# Designing a minibinder against TrpR YerC/YecD

A tyrosine stands out on this site of TrpR YerC/YecD from Coriobacteriia: it is the lone aromatic residue on a largely helical surface rich in serines, with an arginine and a lysine supplying positive charge.

The target sequence, which may be one domain of the protein: MTVAGEKNDELGRLLEALCSLETTEEARALLADLCTPREVEDLSQRLEVARMLAAGASYADVSRTTGASSTTVSRVSKCLNGEKGGYRMVLSRLGE

The starting minibinder, 82 residues long: GLAERIQLAIDLFEEVKAIAEKNGFKTEADNAQFLIDYLKEIQAKEEITEEEAEIVEDLIEMGKKTLAKVKAMAAAKKAANQ

Nothing here has been measured at the bench; all structures and effects on binding are a model's predictions.

At the outset, the binder's second helix lies against target Tyr59, Ala60, Ser63, Ser70 and Thr71, while its third helix meets target Arg75 and Lys78. Every swap is made in the binder, and each mutant is compared with the baseline, the best design so far.

1. What happens with arginine in place of Asn31, tyrosine in place of Phe34, lysine in place of Tyr38 and leucine in place of Ile55? The set is expected to hurt badly, and the mutant has no reliable placement on the target. All four original residues touch the target, with Asn31 hydrogen bonding to the backbone of target Tyr59, so no single swap can be blamed.

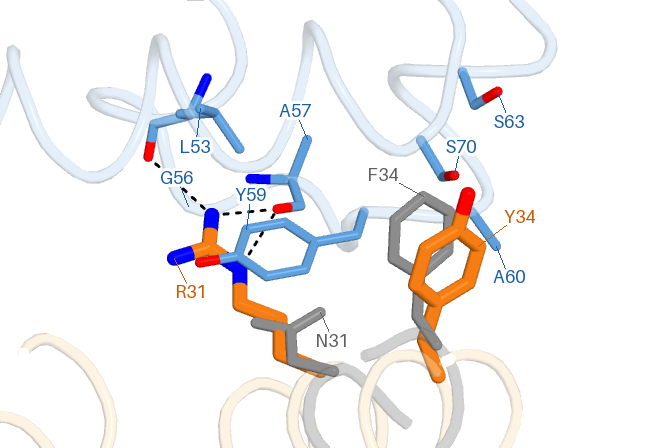
Tyrosine in place of Phe34 and arginine in place of Asn31, with old side chains gray, new ones orange, and target residues including Tyr59, Ser63 and Ser70 blue. Throughout, dashed lines are the polar contacts of just the one model drawn; the description keeps to bonds found in a majority of the models.

2. How about methionine in place of Tyr38, glutamate in place of Lys45, tyrosine in place of Asp58 and alanine in place of Met73? These swaps are expected to hurt. The new Tyr58 hydrogen bonds to target Ser77 and Asn81 but gives up a salt bridge to target Lys78, possibly a poor trade. Met38 lacks the old hydrogen bond to target Thr71, and positions 45 and 73 make no lasting contact.

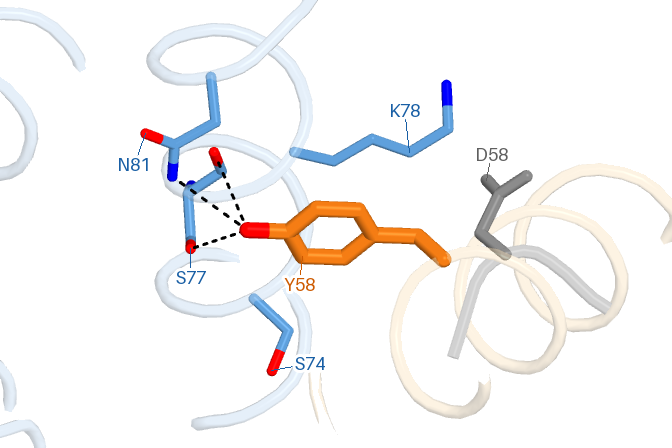
Tyrosine in place of Asp58, near target Ser77, Lys78 and Asn81.

3. What does tryptophan in place of Met62 do? It is expected to hurt severely. The methionine, on the third helix, only grazes target Tyr59 and Ser77, and with tryptophan no convincing complex emerges. A rigid double ring may not fit where a flexible chain does.

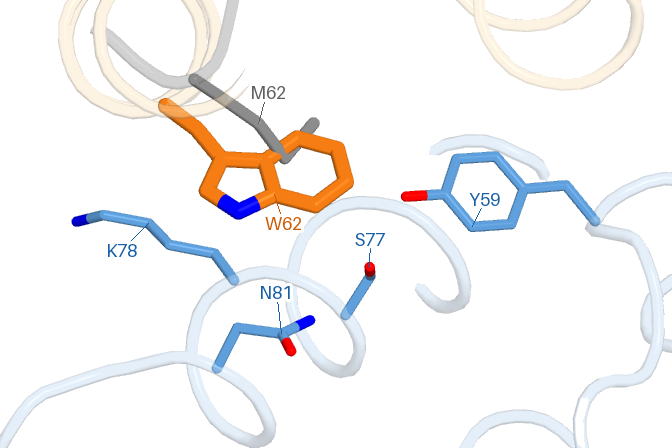
Tryptophan in place of Met62, near target Tyr59, Ser77 and Lys78.

4. What if we put methionine in place of Leu35, asparagine in place of Tyr38, phenylalanine in place of Asp58 and lysine in place of Ala79? We expect this to hurt a great deal. Met35 still rests on target Tyr59, Asn38 hydrogen bonds to target Thr71 and Ser74, and Lys79 stays off the interface. Phe58 lies against target Ser77 and Lys78 but cannot form the salt bridge, again a plausible cost.

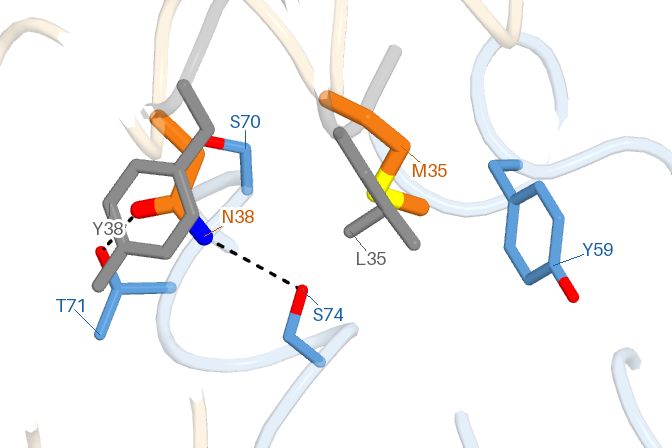
Asparagine in place of Tyr38 and methionine in place of Leu35, near target Tyr59, Thr71 and Ser74.

5. How does histidine in place of Tyr38 fare? It is expected to make little difference, and the baseline stands. The smaller ring keeps touching target Ser70 but loses both packing and hydrogen bonding with target Thr71, which suggests that bond is dispensable.

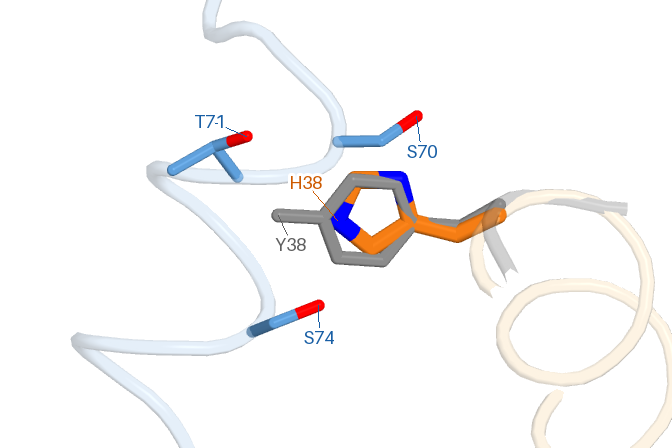
Histidine in place of Tyr38, near target Ser70, Thr71 and Ser74.

6. And methionine in place of Tyr38, by itself? This swap is expected to help, and the mutant becomes the baseline. Met38 sits against target Ser70 and Thr71 without the hydrogen bond, while binder Met62 gains contact with target Lys78. A flexible chain may settle onto these small residues better than a ring. The second mutant's setback therefore probably involves its other swaps.

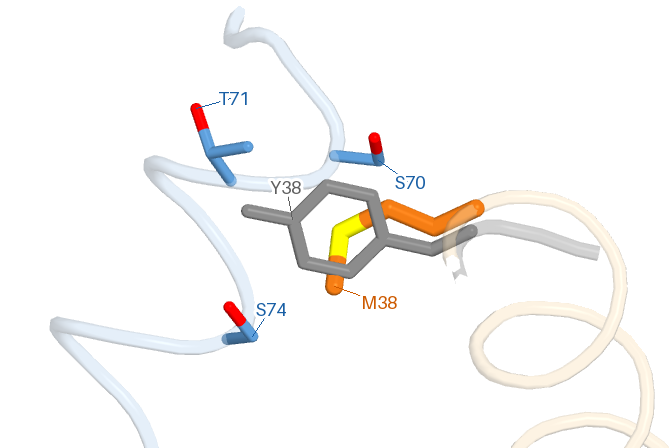
Methionine in place of Tyr38, near target Ser70, Thr71 and Ser74.

7. What follows from phenylalanine in place of Asn31? The expectation is that it hurts greatly, and the binder's position becomes uncertain. Asparagine both touches target Tyr59 and hydrogen bonds to its backbone. Phenylalanine has no polar group for that bond, and its bulk may also crowd the site.

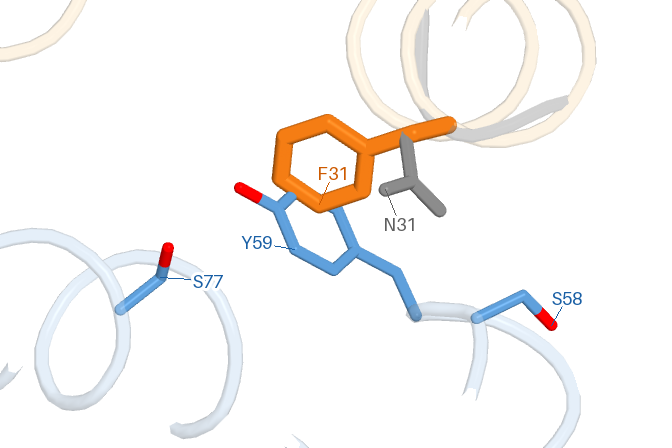
Phenylalanine in place of Asn31, overlaid on the baseline pose near target Ser58 and Tyr59.

8. What about valine in place of Thr27? Predicted binding is about the same, so threonine stays. Both of these similarly shaped side chains lean on target Ser58, and the threonine hydroxyl appears to add little.

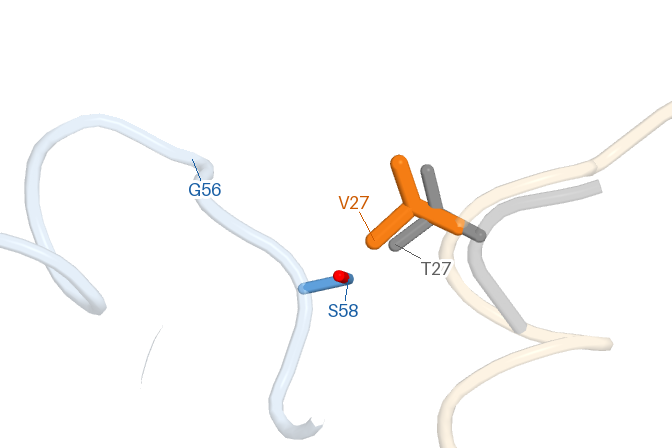
Valine in place of Thr27, near target Gly56 and Ser58.

9. Where does tyrosine in place of Phe34 take us? It is expected neither to help nor to hurt, and is not kept. Either ring covers target Tyr59, Ala60, Ser63 and Ser70. Tyrosine adds a hydrogen bond to target Ser63 but loses touch with target Val73, and the two effects may cancel.

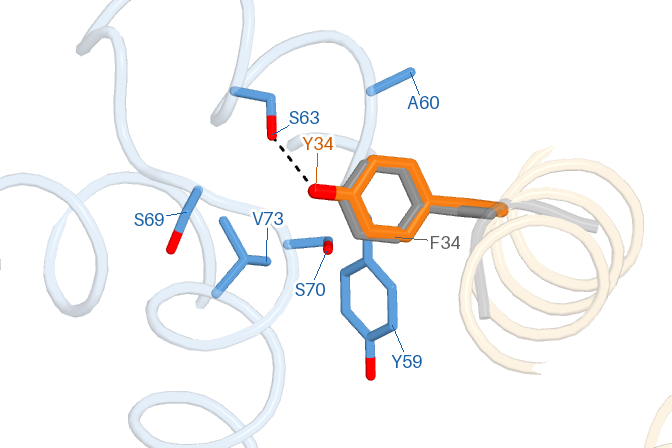
Tyrosine in place of Phe34, near target Tyr59, Ser63 and Val73.

10. What comes of histidine in place of Phe13 with serine in place of Asp30? The pair is expected to help, and both join the baseline. Position 13, on the first helix, has no regular target contact before or after. Asp30 has none either, and Ser30 merely brushes target Ser58 and Ala60. These contacts do not explain the gain.

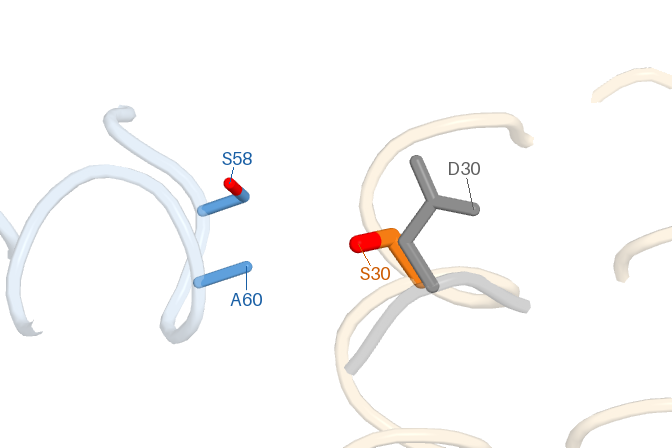
Serine in place of Asp30, near target Ser58 and Ala60.

11. How does aspartate in place of Glu46 compare? No real change is expected, and glutamate remains. The swap preserves the charge at a loop position where neither residue engages the target.

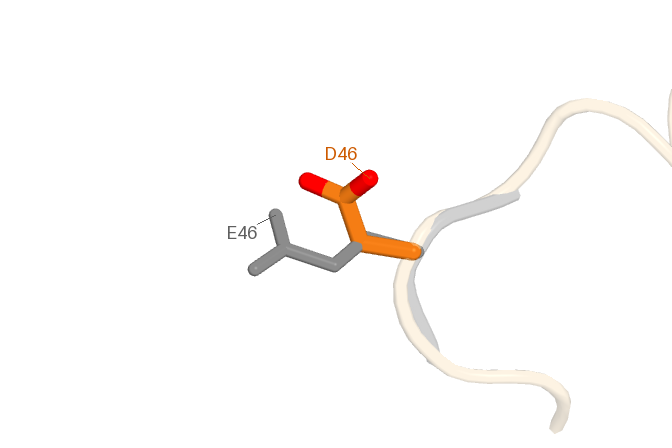
Aspartate in place of Glu46, with no target residue close enough to draw.

12. What of phenylalanine in place of Asn31, tyrosine in place of Phe34, asparagine in place of Leu35 and leucine in place of Met38? Together they are expected to hurt heavily. They rewrite the helical face running from target Tyr59 to Thr71, leaving no trustworthy bound arrangement. Phe31 does as much alone, so we learn little about the others.

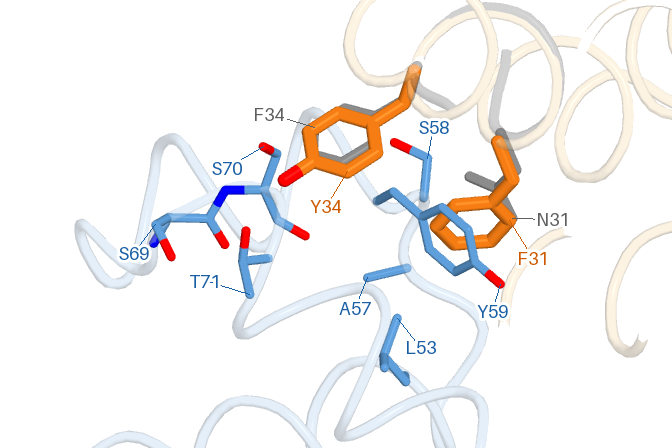
Tyrosine in place of Phe34 and phenylalanine in place of Asn31, overlaid on the baseline pose near target Tyr59 and Ser70.

13. What do we get from serine in place of Leu35 and tyrosine in place of Asp58? This combination is expected to hurt. Serine hardly reaches target Tyr59, where leucine rests, and Tyr58 again exchanges the salt bridge for hydrogen bonds to target Ser77 and Asn81. Other contacts shift too, with binder Ile55 leaving target Arg75 and binder Met62 moving from target Lys78 to Tyr59. Either swap could be responsible.

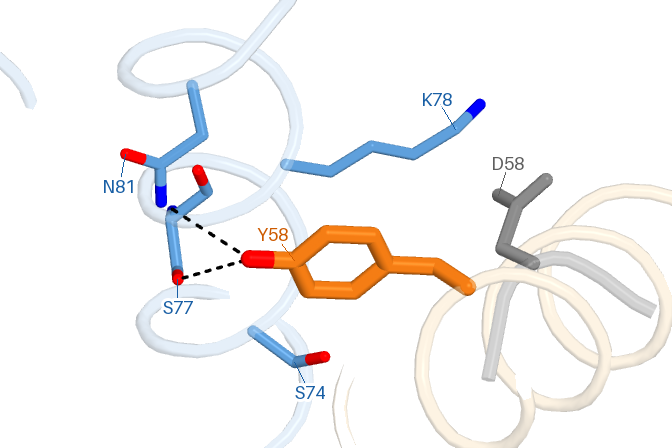
Tyrosine in place of Asp58, near target Ser77, Lys78 and Asn81.

14. How do methionine in place of Asn31, threonine in place of Met38, tyrosine in place of Ile55 and tryptophan in place of Met62 work out? They are expected to hurt sharply, and the mutant cannot be placed with confidence. It removes the amide that bonds to target Tyr59 and alters residues facing target Ser70, Thr71, Arg75 and Lys78. Trp62, disruptive on its own earlier, may be cause enough.

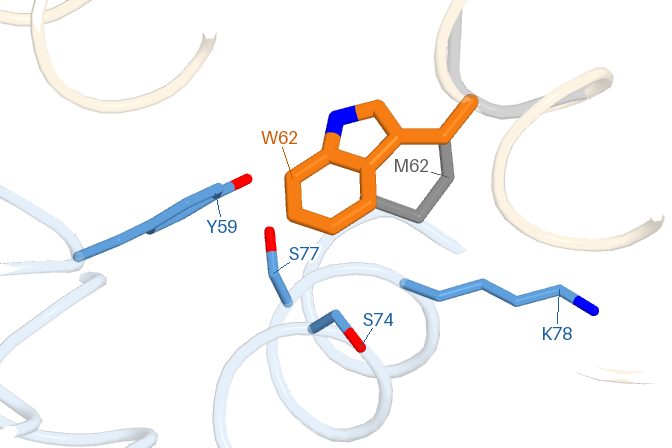
Tryptophan in place of Met62, overlaid on the baseline pose near target Tyr59, Ser77 and Lys78.

15. What is the effect of glutamate in place of Asn31, phenylalanine in place of Leu35, glutamine in place of Glu51 and aspartate in place of Glu61? We expect them to hurt badly, with no dependable complex predicted. The first two alter contacts with target Tyr59, Gln51 removes a charge paired with target Arg75, and Asp61 shortens a chain that only skims target Lys78. Losing Asn31 is a suspect, though not isolated here.

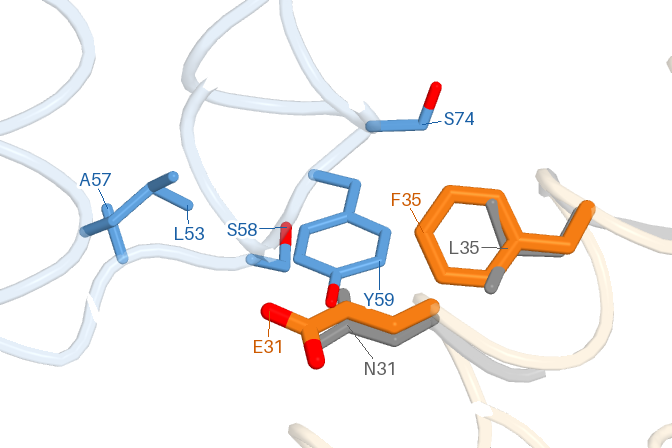
Glutamate in place of Asn31 and phenylalanine in place of Leu35, overlaid on the baseline pose near target Tyr59 and Ser74.

16. What about serine in place of Asn31 with alanine in place of Glu61? The two are expected to hurt severely, leaving the binding mode unresolved. Because Glu61 scarcely meets target Lys78, position 31 is the likelier cause. Serine is small and polar, so bulk is probably not the whole story: the backbone of target Tyr59 may need asparagine's particular reach.

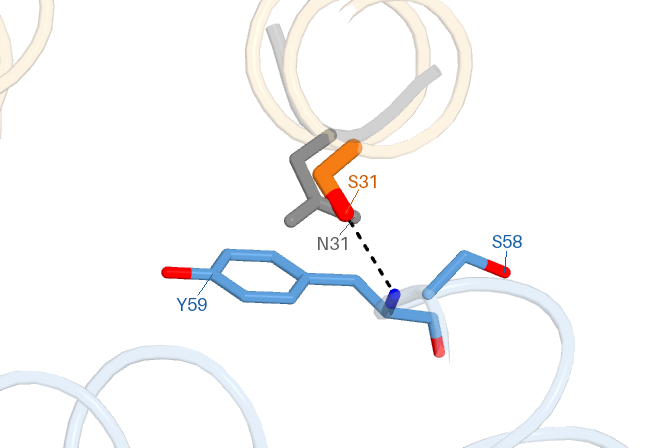
Serine in place of Asn31, near target Ser58 and Tyr59.

17. What results from aspartate in place of Glu52, asparagine in place of Leu59, serine in place of Lys65 and glutamate in place of Ala72? The group is expected to help, and all four enter the baseline. Where leucine only grazes target Ser74, binder Asn59 hydrogen bonds to it, and binder Leu35 and Met38 now touch that serine too. The other three positions have no persistent contact. Giving the hydroxyl a polar partner is a plausible explanation, but Asn59 is not introduced alone.

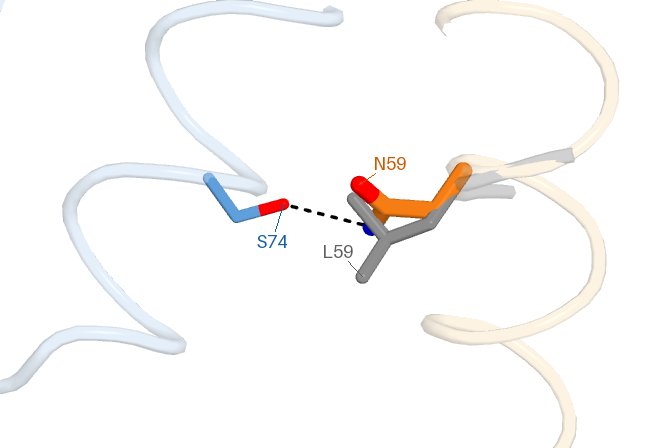
Asparagine in place of Leu59, near target Ser74.

18. How does the binder take arginine in place of Phe34 and threonine in place of Asp58? These are expected to hurt greatly, and no clear docking position remains. One swap replaces the ring spanning target Tyr59, Ala60, Ser63, Ser70 and Val73 with a charged chain. The other removes a salt bridge to target Lys78, and their costs cannot be separated.

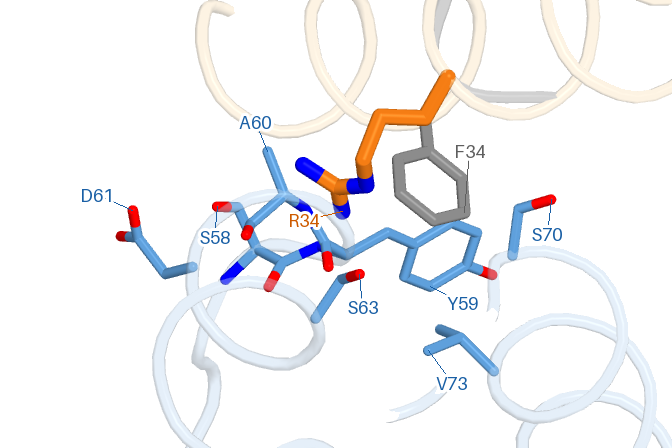
Arginine in place of Phe34, overlaid on the baseline pose near target Tyr59, Ser63 and Val73.

19. What happens with glutamine in place of both Glu51 and Asn59? The double swap is expected to hurt, so the baseline holds. Position 51 has only marginal contact with target Arg75 either way. Gln59 loses the hydrogen bond to target Ser74, and binder Leu35 slips off that serine, suggesting that the longer amide fits less well.

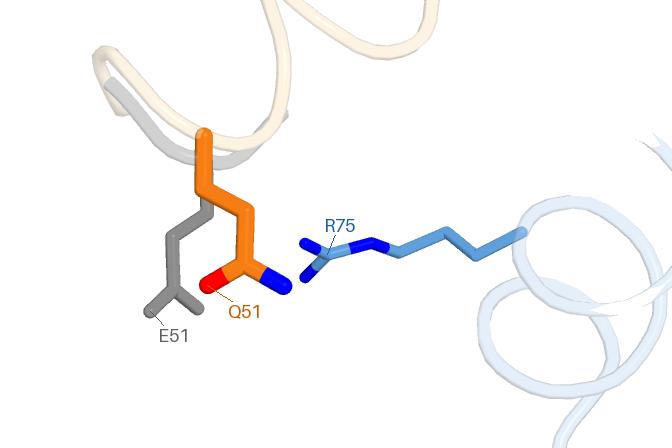
Glutamine in place of Glu51, near target Arg75.

The best design is thus the seventeenth mutant, predicted to be far better than the start. It carries His13, Ser30, Met38, Asp52, Asn59, Ser65 and Glu72.

Its sequence: GLAERIQLAIDLHEEVKAIAEKNGFKTEASNAQFLIDMLKEIQAKEEITEEDAEIVEDNIEMGKSTLAKVKEMAAAKKAANQ

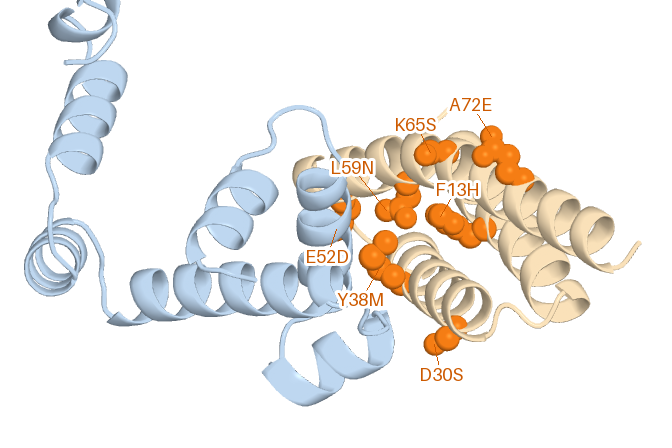
The whole final complex, with the target pale blue, the binder pale orange and side chains that differ from the start as orange spheres.

What, then, does this target want? On the binder's second helix, the predictions favor asparagine at 31, bonded to the backbone of target Tyr59, followed by a largely nonpolar stripe. That means an aromatic ring at 34, either phenylalanine or tyrosine, leucine at 35 against target Tyr59 and Ser74, and flexible methionine at 38 over target Ser70, Thr71 and Ser74. Position 27 accepts threonine or valine.

On the third helix, they favor a short amide at 59 for target Ser74 and acids facing the positive charges. In the final model, binder Glu54 pairs with target Arg75, and binder Asp58 and Glu61 with target Lys78, while binder Ile55 and Met62 pack alongside.

The clearest things to avoid are phenylalanine at 31 and tryptophan at 62, each predicted to be very damaging alone. Every other mutant that replaces Asn31, Leu35 or Asp58 also fares worse, though always with further swaps. Extra hydrogen bonds are no guarantee of a gain, and the predictions favor adding one only where the existing packing and charge pairs survive.